Biochemist: The target is an NlpC/P60 family protein from Actinomycetes, possibly just one domain of it, and the binder is a helical miniprotein of 80 residues.

Target sequence: MTVLALAATAGPALAATPAAPAASIAGSNLGGAALRAALTQQGKPYVWGAAGPGAYDCSGLVQWAFKQTGRALPHNAAMQSTLGAPVAPSQLRPGDLVFFYSPVSHVGIYVGDGRILHASTTGQPVKISSMKGMPFHNARRL

Starting binder: MNREHVFHIMQQIVEVNYPHMSAQEFEELAEEFFRFLRENGLSQFLSEDDDEDEEEFQRKYRQARQMLRQFAREFMRRRR

Structure prediction before any mutation:
């Protein structure tokens, strides 16, 4: 038997192994905390190019919310749509980011029951809206 | 297809092509484009969705995006 024990020579590789699980775990709670922060911003106006604390555009609200958790995100919905782990629509949970249109031009934070918290358009406050009728693109969990 | 959809197309175009546009310029672009649609009989891009299917929506989306790209270019050219 033997082996492969020498596989033991693979022994040094040992040091590298824990990384993947740790990376997964490290991101698991940020969405919930970001969502809680973003919920305090309901009612604030939409302003193109804004990222808080007085006004937001769609990716600016997400950037601001995750900043409260210590995670820096780009102020750009398309770039945000490439970060974190992919999430299938059936696996969405509160705090996940949901991206819309092709190419991506809108983002919101999932709140459950097919709804998102987002800064939608000029003239509307930061609010919770149904995703129904919005062209889903992808979803991410940070 | 409705006004909110068109707004998000505009947002994407500006974010990619004119990232330094001010909030005031963005509002002016939006007002001018929506006026353009109304004045030229293009209300199909602003109508509420009755029985529009996904293929028809995507076709309108591509058309609106093409128009907006050209419109925004001209809008910015006037402000050089």
């Amino acid at each position: 038997m033997t082996v492969l024990a020498l596989a033991a020579t693979a022994g040094p590789a040992l040091a590298a192994t824990p990384a993947a699980p740790a990376a997964s775990i490290a991101g698991s709670n940020l969405g919930g905390a970001a969502l809680r922060a973003a919920l305090t911003q309901q009612g604030k106006p939409y302003v193109w190019g804004a990222a808080g604390p007085g006004a937001y555009d769609c990716s600016g609200l997400v950037q601001w919310a995750f900043k409260q958790t210590g995670r820096a995100l780009p102020h750009n919905a398309a770039m945000q749509s490439t970060l974190g782990a992919p999430v299938a629509p059936s696996q969405l949970r509160p705090g996940d980011l949901v991206f819309f249109y092709s190419p991506v031009s809108h983002v919101g934070i999932y709140v459950g029951d097919g709804r998102i918290l987002h800064a939608s358009t000029t003239g509307q406050p930061v609010k919770i809206s149904s995703m129904k009728g919005m062209p889903f693109h992808n979803a991410r969990r940070l | 297809m409705n006004r909110e959809h068109v707004f998000h197309i505009m947002q994407q175009i500006v974010e990619v092509n004119y990232p330094h546009m001010s909030a005031q310029e963005f509002e002016e672009l939006a007002e001018e484009f929506f006026r353009f649609l109304r004045e030229n009989g293009l209300s199909q891009f602003l109508s509420e969705d009755d029985d529009e299917d996904e293929e028809e929506f995507q076709r309108k989306y591509r058309q609106a995006r093409q128009m907006l790209r050209q419109f925004a270019r001209e809008f910015m050219r006037r402000r050089r």

What does the site look like?

Structural biologist: It is mostly loops. Target residues Y46 to W48, Y101 to P103, S120 to T122 and G133 to P135 surround strand residues S105 and H106. The binder lays helix 1 across this surface, with helices 2 and 3 alongside. All structures and binding outcomes here come from computer prediction, not from measurement.

Biochemist: Take the binder edit R65V. In helix 3, R65 rests against the target's P103. How does valine compare?

Structural biologist: Predicted affinity falls sharply, and the mutant has no reliable docked position. Valine may be too short to reach the proline, and its branching suits a helix poorly. The starting design remains the baseline.

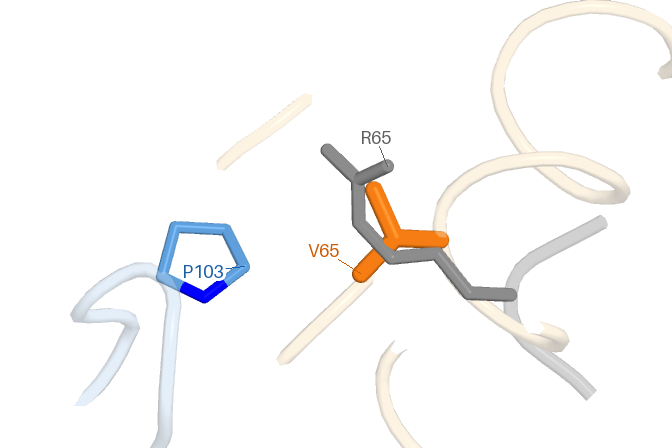
The binder edit R65V near P103, with the old side chain gray, the new one orange and target residues blue. Only one of the repeated predictions is pictured each time, with dashes for its possible hydrogen bonds; only those that persist from model to model count as bonds in the text.

Biochemist: What about E4N, early in helix 1, where the glutamate leans on the target's T121?

Structural biologist: It is predicted to diminish binding, so E4 stays. The placement is too uncertain to read contacts from, though asparagine's shorter reach or missing charge could be responsible.

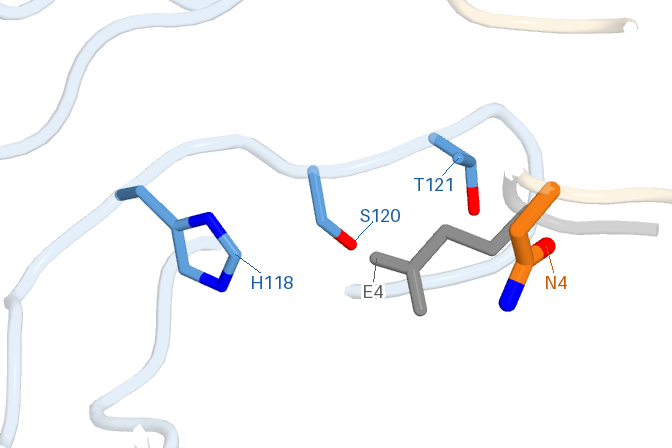
E4N with target residues H118, S120 and T121.

Biochemist: Further along that helix, Q11 hydrogen-bonds to the target's Y46 and the backbone of S105. What does Q11M do?

Structural biologist: Predicted affinity falls, with no convincing complex, and the edit is dropped. Methionine is similar in size but cannot replace the amide's hydrogen bonds, which suggests this spot needs a polar group.

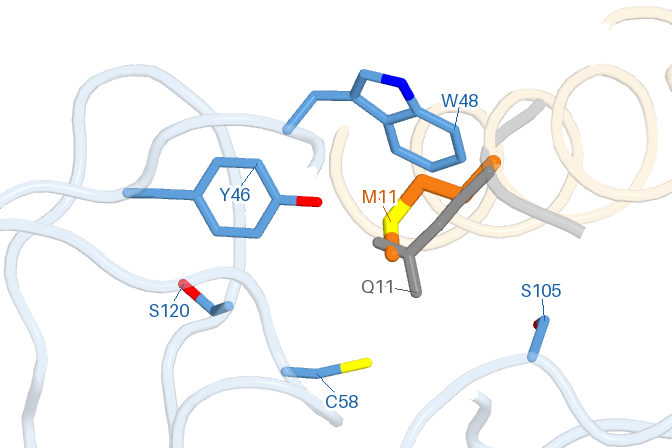
Q11M among target residues Y46, W48, C58 and S105.

Biochemist: Its neighbor Q12 lies against the target's P103 and S105. And Q12K?

Structural biologist: That is predicted to diminish binding greatly, so the baseline keeps Q12. No dependable arrangement emerges. Perhaps a positive charge is costly to bury against these uncharged residues.

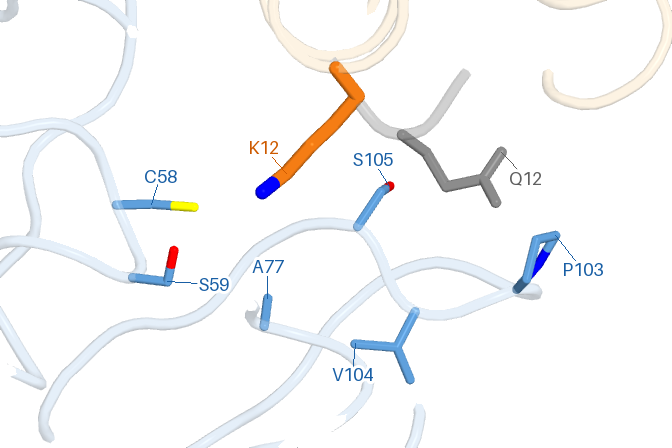
Q12K beside target residues P103, V104 and S105.

Biochemist: H5, also in helix 1, touches the target's Y101 and hydrogen-bonds to the backbone of G133. How does H5Q fare?

Structural biologist: Predicted affinity rises sharply, and this mutant becomes the baseline. Q5 keeps the G133 bond without packing on Y101 in this model. New hydrogen bonds join binder E4 to target S120, binder H8 to target Y101, and binder Y61 to the target's S102 backbone. H8 gives up its backbone bond to S105 and its packing on S120. The flexible glutamine may let the surrounding side chains settle more favorably.

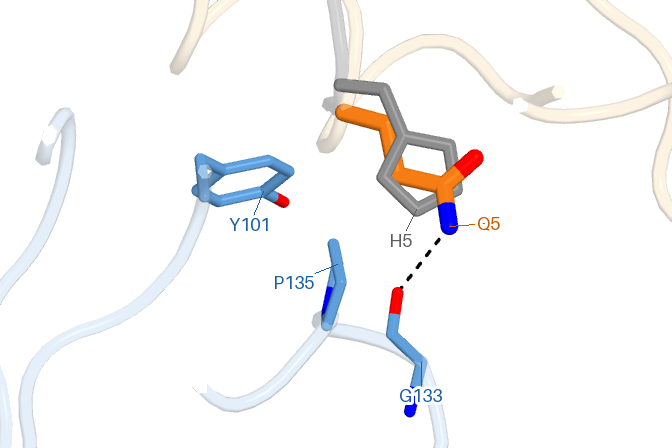
H5Q with target residues Y101, G133 and P135.

Biochemist: On the same helix, F7 nestles against the target's Y46, T121 and T122. What follows from F7Y?

Structural biologist: A large fall in predicted affinity, so F7 stays. Tyrosine touches the same residues, and some contacts form elsewhere, including binder M21 against target W48. But the binder's Q5 and Q11 lose their bonds to the target backbone, and Q12 leaves P103. The added hydroxyl, which finds no hydrogen-bond partner on the target, may nudge the helix out of place.

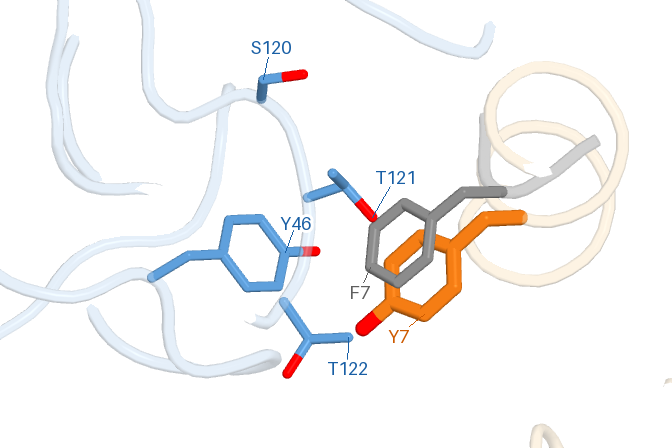
F7Y against target residues Y46, T121 and T122.

Biochemist: In the baseline, H8 packs against the target's Y101, H106 and M134, and hydrogen-bonds to Y101, H106 and the S120 backbone. What happens with H8Q?

Structural biologist: The edit is predicted to diminish binding and is not kept. Glutamine preserves much of that network but loses the H106 hydrogen bond and the M134 contact. The flat histidine ring probably fills this space better.

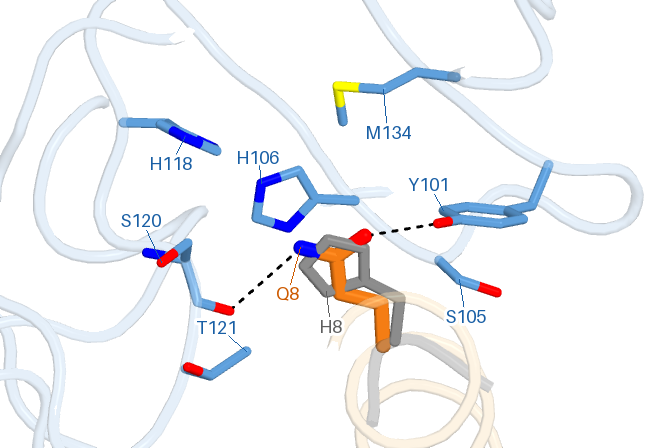
H8Q amid target residues Y101, H106, S120 and M134.

Biochemist: Back to E4, which now hydrogen-bonds to the target's S120 as well as touching T121. How about E4D?

Structural biologist: Predicted affinity falls steeply, and the baseline stands. Aspartate still touches T121, and binder H8 regains its backbone bond to target S105, but the bond from position 4 to S120 is gone. Since the charge is unchanged, the shorter reach is the likely cause.

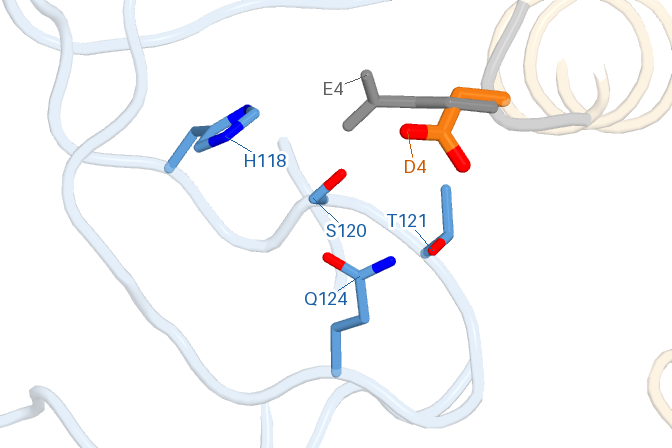
E4D near target residues H118, S120 and T121.

Biochemist: And E4G, at that same position facing S120 and T121?

Structural biologist: It is predicted to diminish binding severely, so E4 is retained. The binder has no well-defined placement. Glycine offers no side chain and tends to loosen helices. Like asparagine and aspartate, it may simply lack glutamate's length.

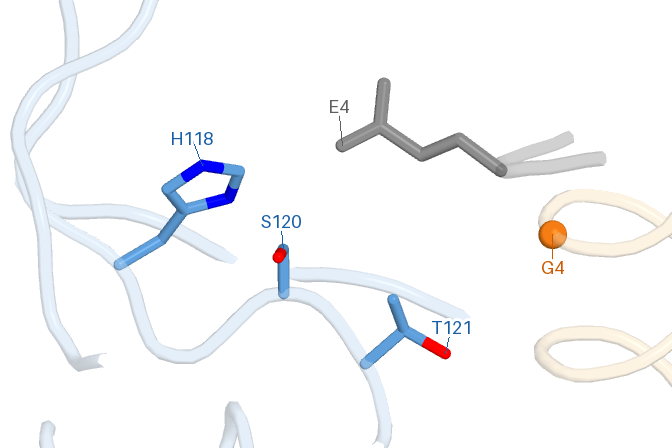
E4G with target residues H118, S120 and T121.

Biochemist: I9 is in helix 1 but makes no consistent contact with the target. What is the result of I9E?

Structural biologist: Predicted affinity falls a long way, leaving no trustworthy complex, and I9 stays. Lost target contacts cannot explain this. The isoleucine might support packing between the binder's own helices, which a charge would disturb.

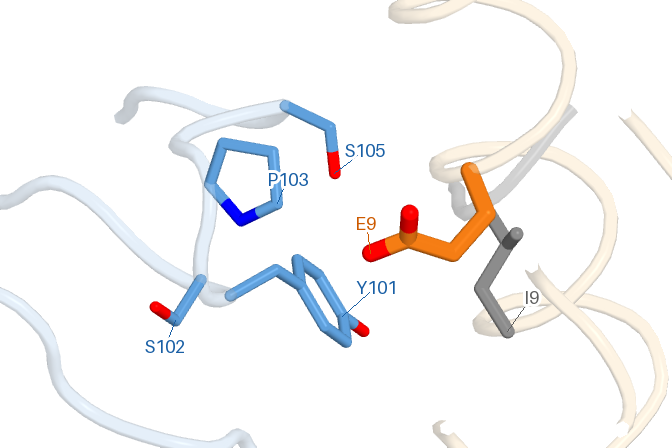
I9E with target residues Y101, S102, P103 and S105.

Biochemist: Over in helix 2, A23 only grazes the target's V47 and W48. What does A23L give?

Structural biologist: A large loss of predicted affinity, so it is set aside. The docking is too uncertain to show why, but there may be little room for leucine beside that loop.

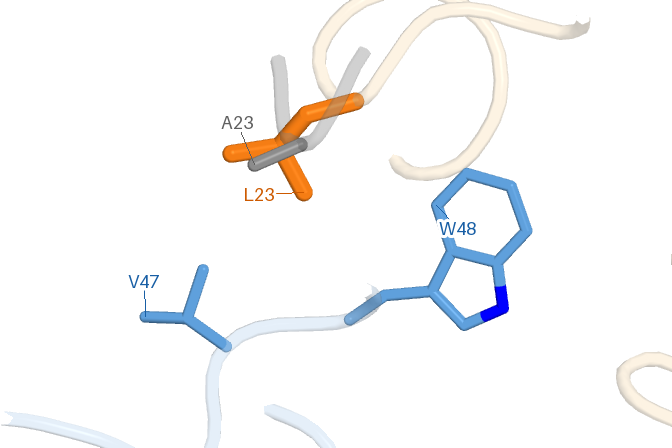
A23L facing target residues V47 and W48.

Biochemist: V14 approaches the target's W48 from helix 1 and sits against it. What about V14A?

Structural biologist: This mutant is predicted to diminish binding substantially, and V14 remains. Alanine still touches W48, but binder Q11 slips off that tryptophan, and binder M21 trades a backbone hydrogen bond to it for packing. The binder's Y61 also shifts its bond from the target's S102 backbone to S105. Valine's extra bulk probably covers the ring better and steadies the helix against it.

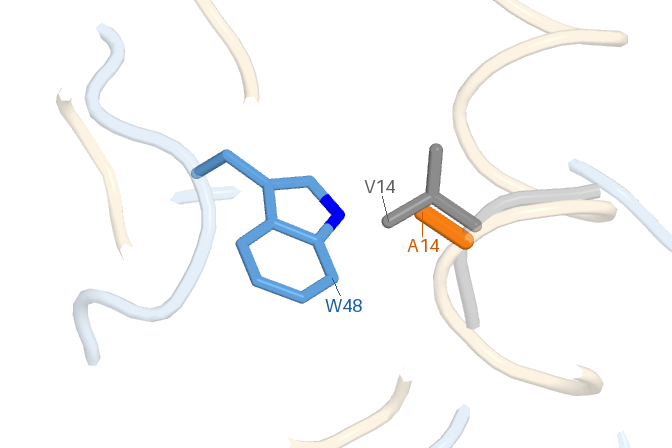
V14A against target residue W48.

Biochemist: In the baseline, Q11 packs against the target's Y46 and W48 and hydrogen-bonds to Y46, H106 and the S105 backbone. How does Q11H come out?

Structural biologist: It is predicted to boost binding, and becomes the new baseline. Histidine keeps the Y46 bond and the W48 contact and now lies against the target's D57, while the bonds to H106 and S105 and the packing on Y46 disappear. A polar ring may suit a spot between aromatics and an acid. Unlike methionine, it can still hydrogen-bond well to Y46.

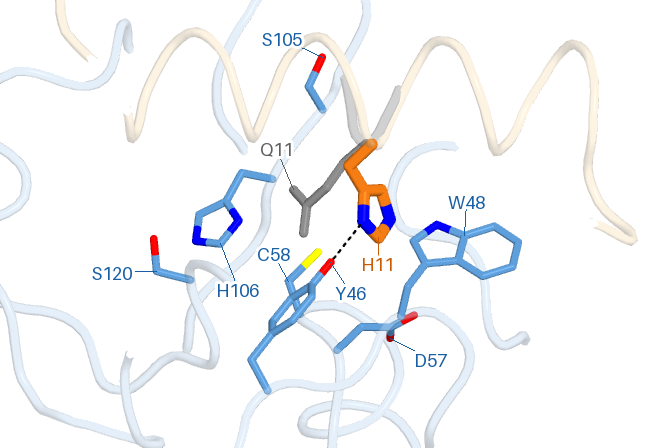
Q11H among target residues Y46, W48, D57, S105 and H106.

Biochemist: A23 still just brushes the target's V47 and W48. What of A23V?

Structural biologist: Predicted affinity falls, so alanine stays. Valine does pack against V47, so the contacts alone do not explain the loss. Together with leucine, it suggests that extra bulk is poorly accommodated here.

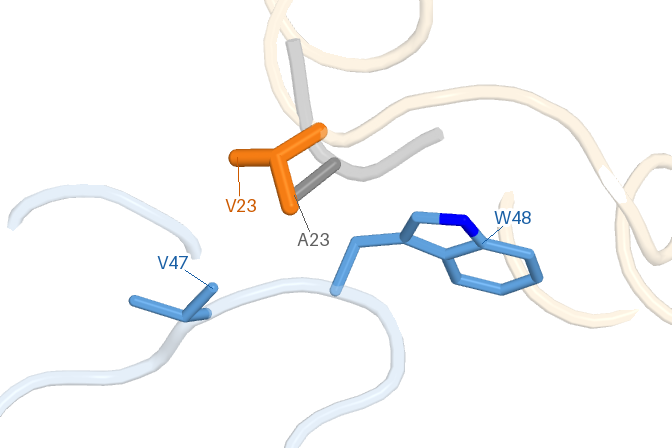
A23V beside target residues V47 and W48.

Biochemist: Y61, in helix 3, lies against the target's Y101 and S102 and hydrogen-bonds to the S102 backbone. And Y61L?

Structural biologist: Predicted affinity is about unchanged, and the baseline keeps Y61. Leucine holds on to Y101 but loses S102. Meanwhile binder R65 gains a hydrogen bond to target S105, and binder H8 loses its bond to the S120 backbone. These changes may offset each other, or nonpolar contact with Y101 may be most of what this position supplies.

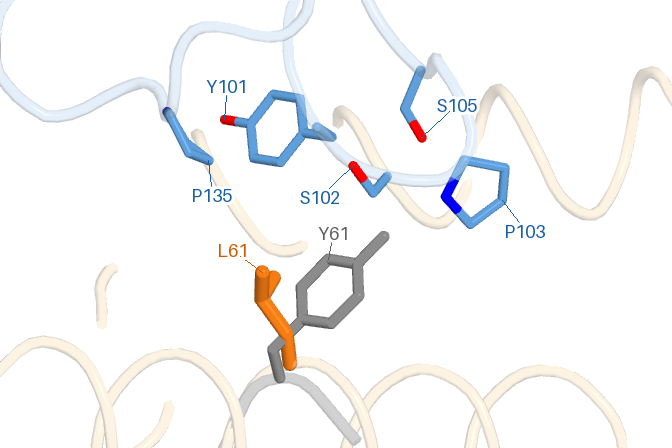
Y61L with target residues Y101, S102, P103 and S105.

Biochemist: R65 rests on the target's P103 in this baseline too. What does R65H do?

Structural biologist: It is predicted to diminish binding and is not adopted. Histidine makes no lasting contact with the target, and binder Y61 loses its S102 bond. New contacts from binder H11, E15 and F57 to target C58, A77 and Y101, respectively, evidently do not compensate. As with valine, arginine's reach may be what is missing.

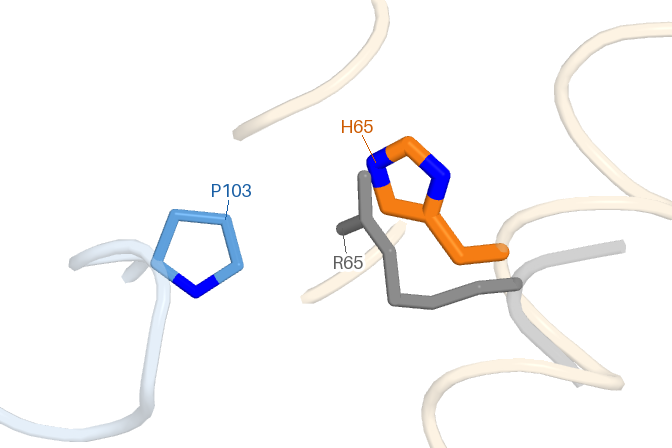
R65H near target residue P103.

Biochemist: Which design is best overall?

Structural biologist: The one carrying H5Q+Q11H. Its predicted affinity is far above that of the start, and its interface is modelled with confidence.

Final binder: MNREQVFHIMHQIVEVNYPHMSAQEFEELAEEFFRFLRENGLSQFLSEDDDEDEEEFQRKYRQARQMLRQFAREFMRRRR

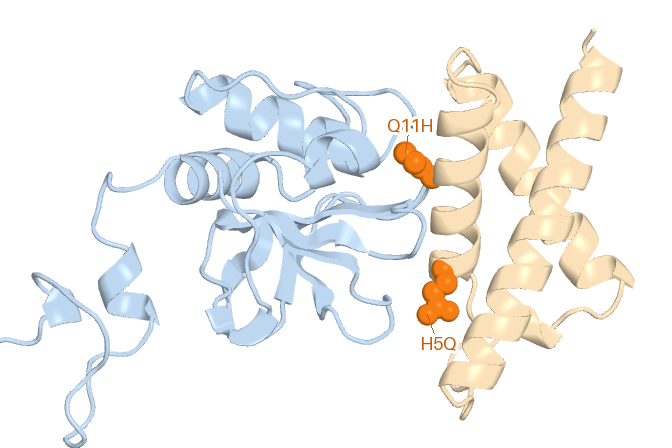
The whole final complex, with the target pale blue, the binder pale orange and the side chains changed by H5Q+Q11H as orange spheres.

Biochemist: So what does this target want from a binder?

Structural biologist: The predictions favor an interface carried by helix 1, with closely matched side chains. They prefer a long glutamate at binder position 4 to reach target S120, and glutamine at 5 by the G133 backbone. Phenylalanine suits 7, against Y46, T121 and T122. Histidine suits both 8, among Y101, H106 and M134, and 11, beside Y46, W48 and D57. Neutral glutamine is favored at 12 by P103, and valine at 14 over W48.

Beyond that helix, they favor a small alanine at 23 and a long arginine at 65 reaching P103, while 61 accepts tyrosine or leucine against Y101. They argue against shortening 4, 14 or 65, adding a hydroxyl at 7, or enlarging 23. They also disfavor glutamine at 8, a nonpolar side chain at 11, lysine at 12, and glutamate at 9, even though the isoleucine there makes no steady contact with the target.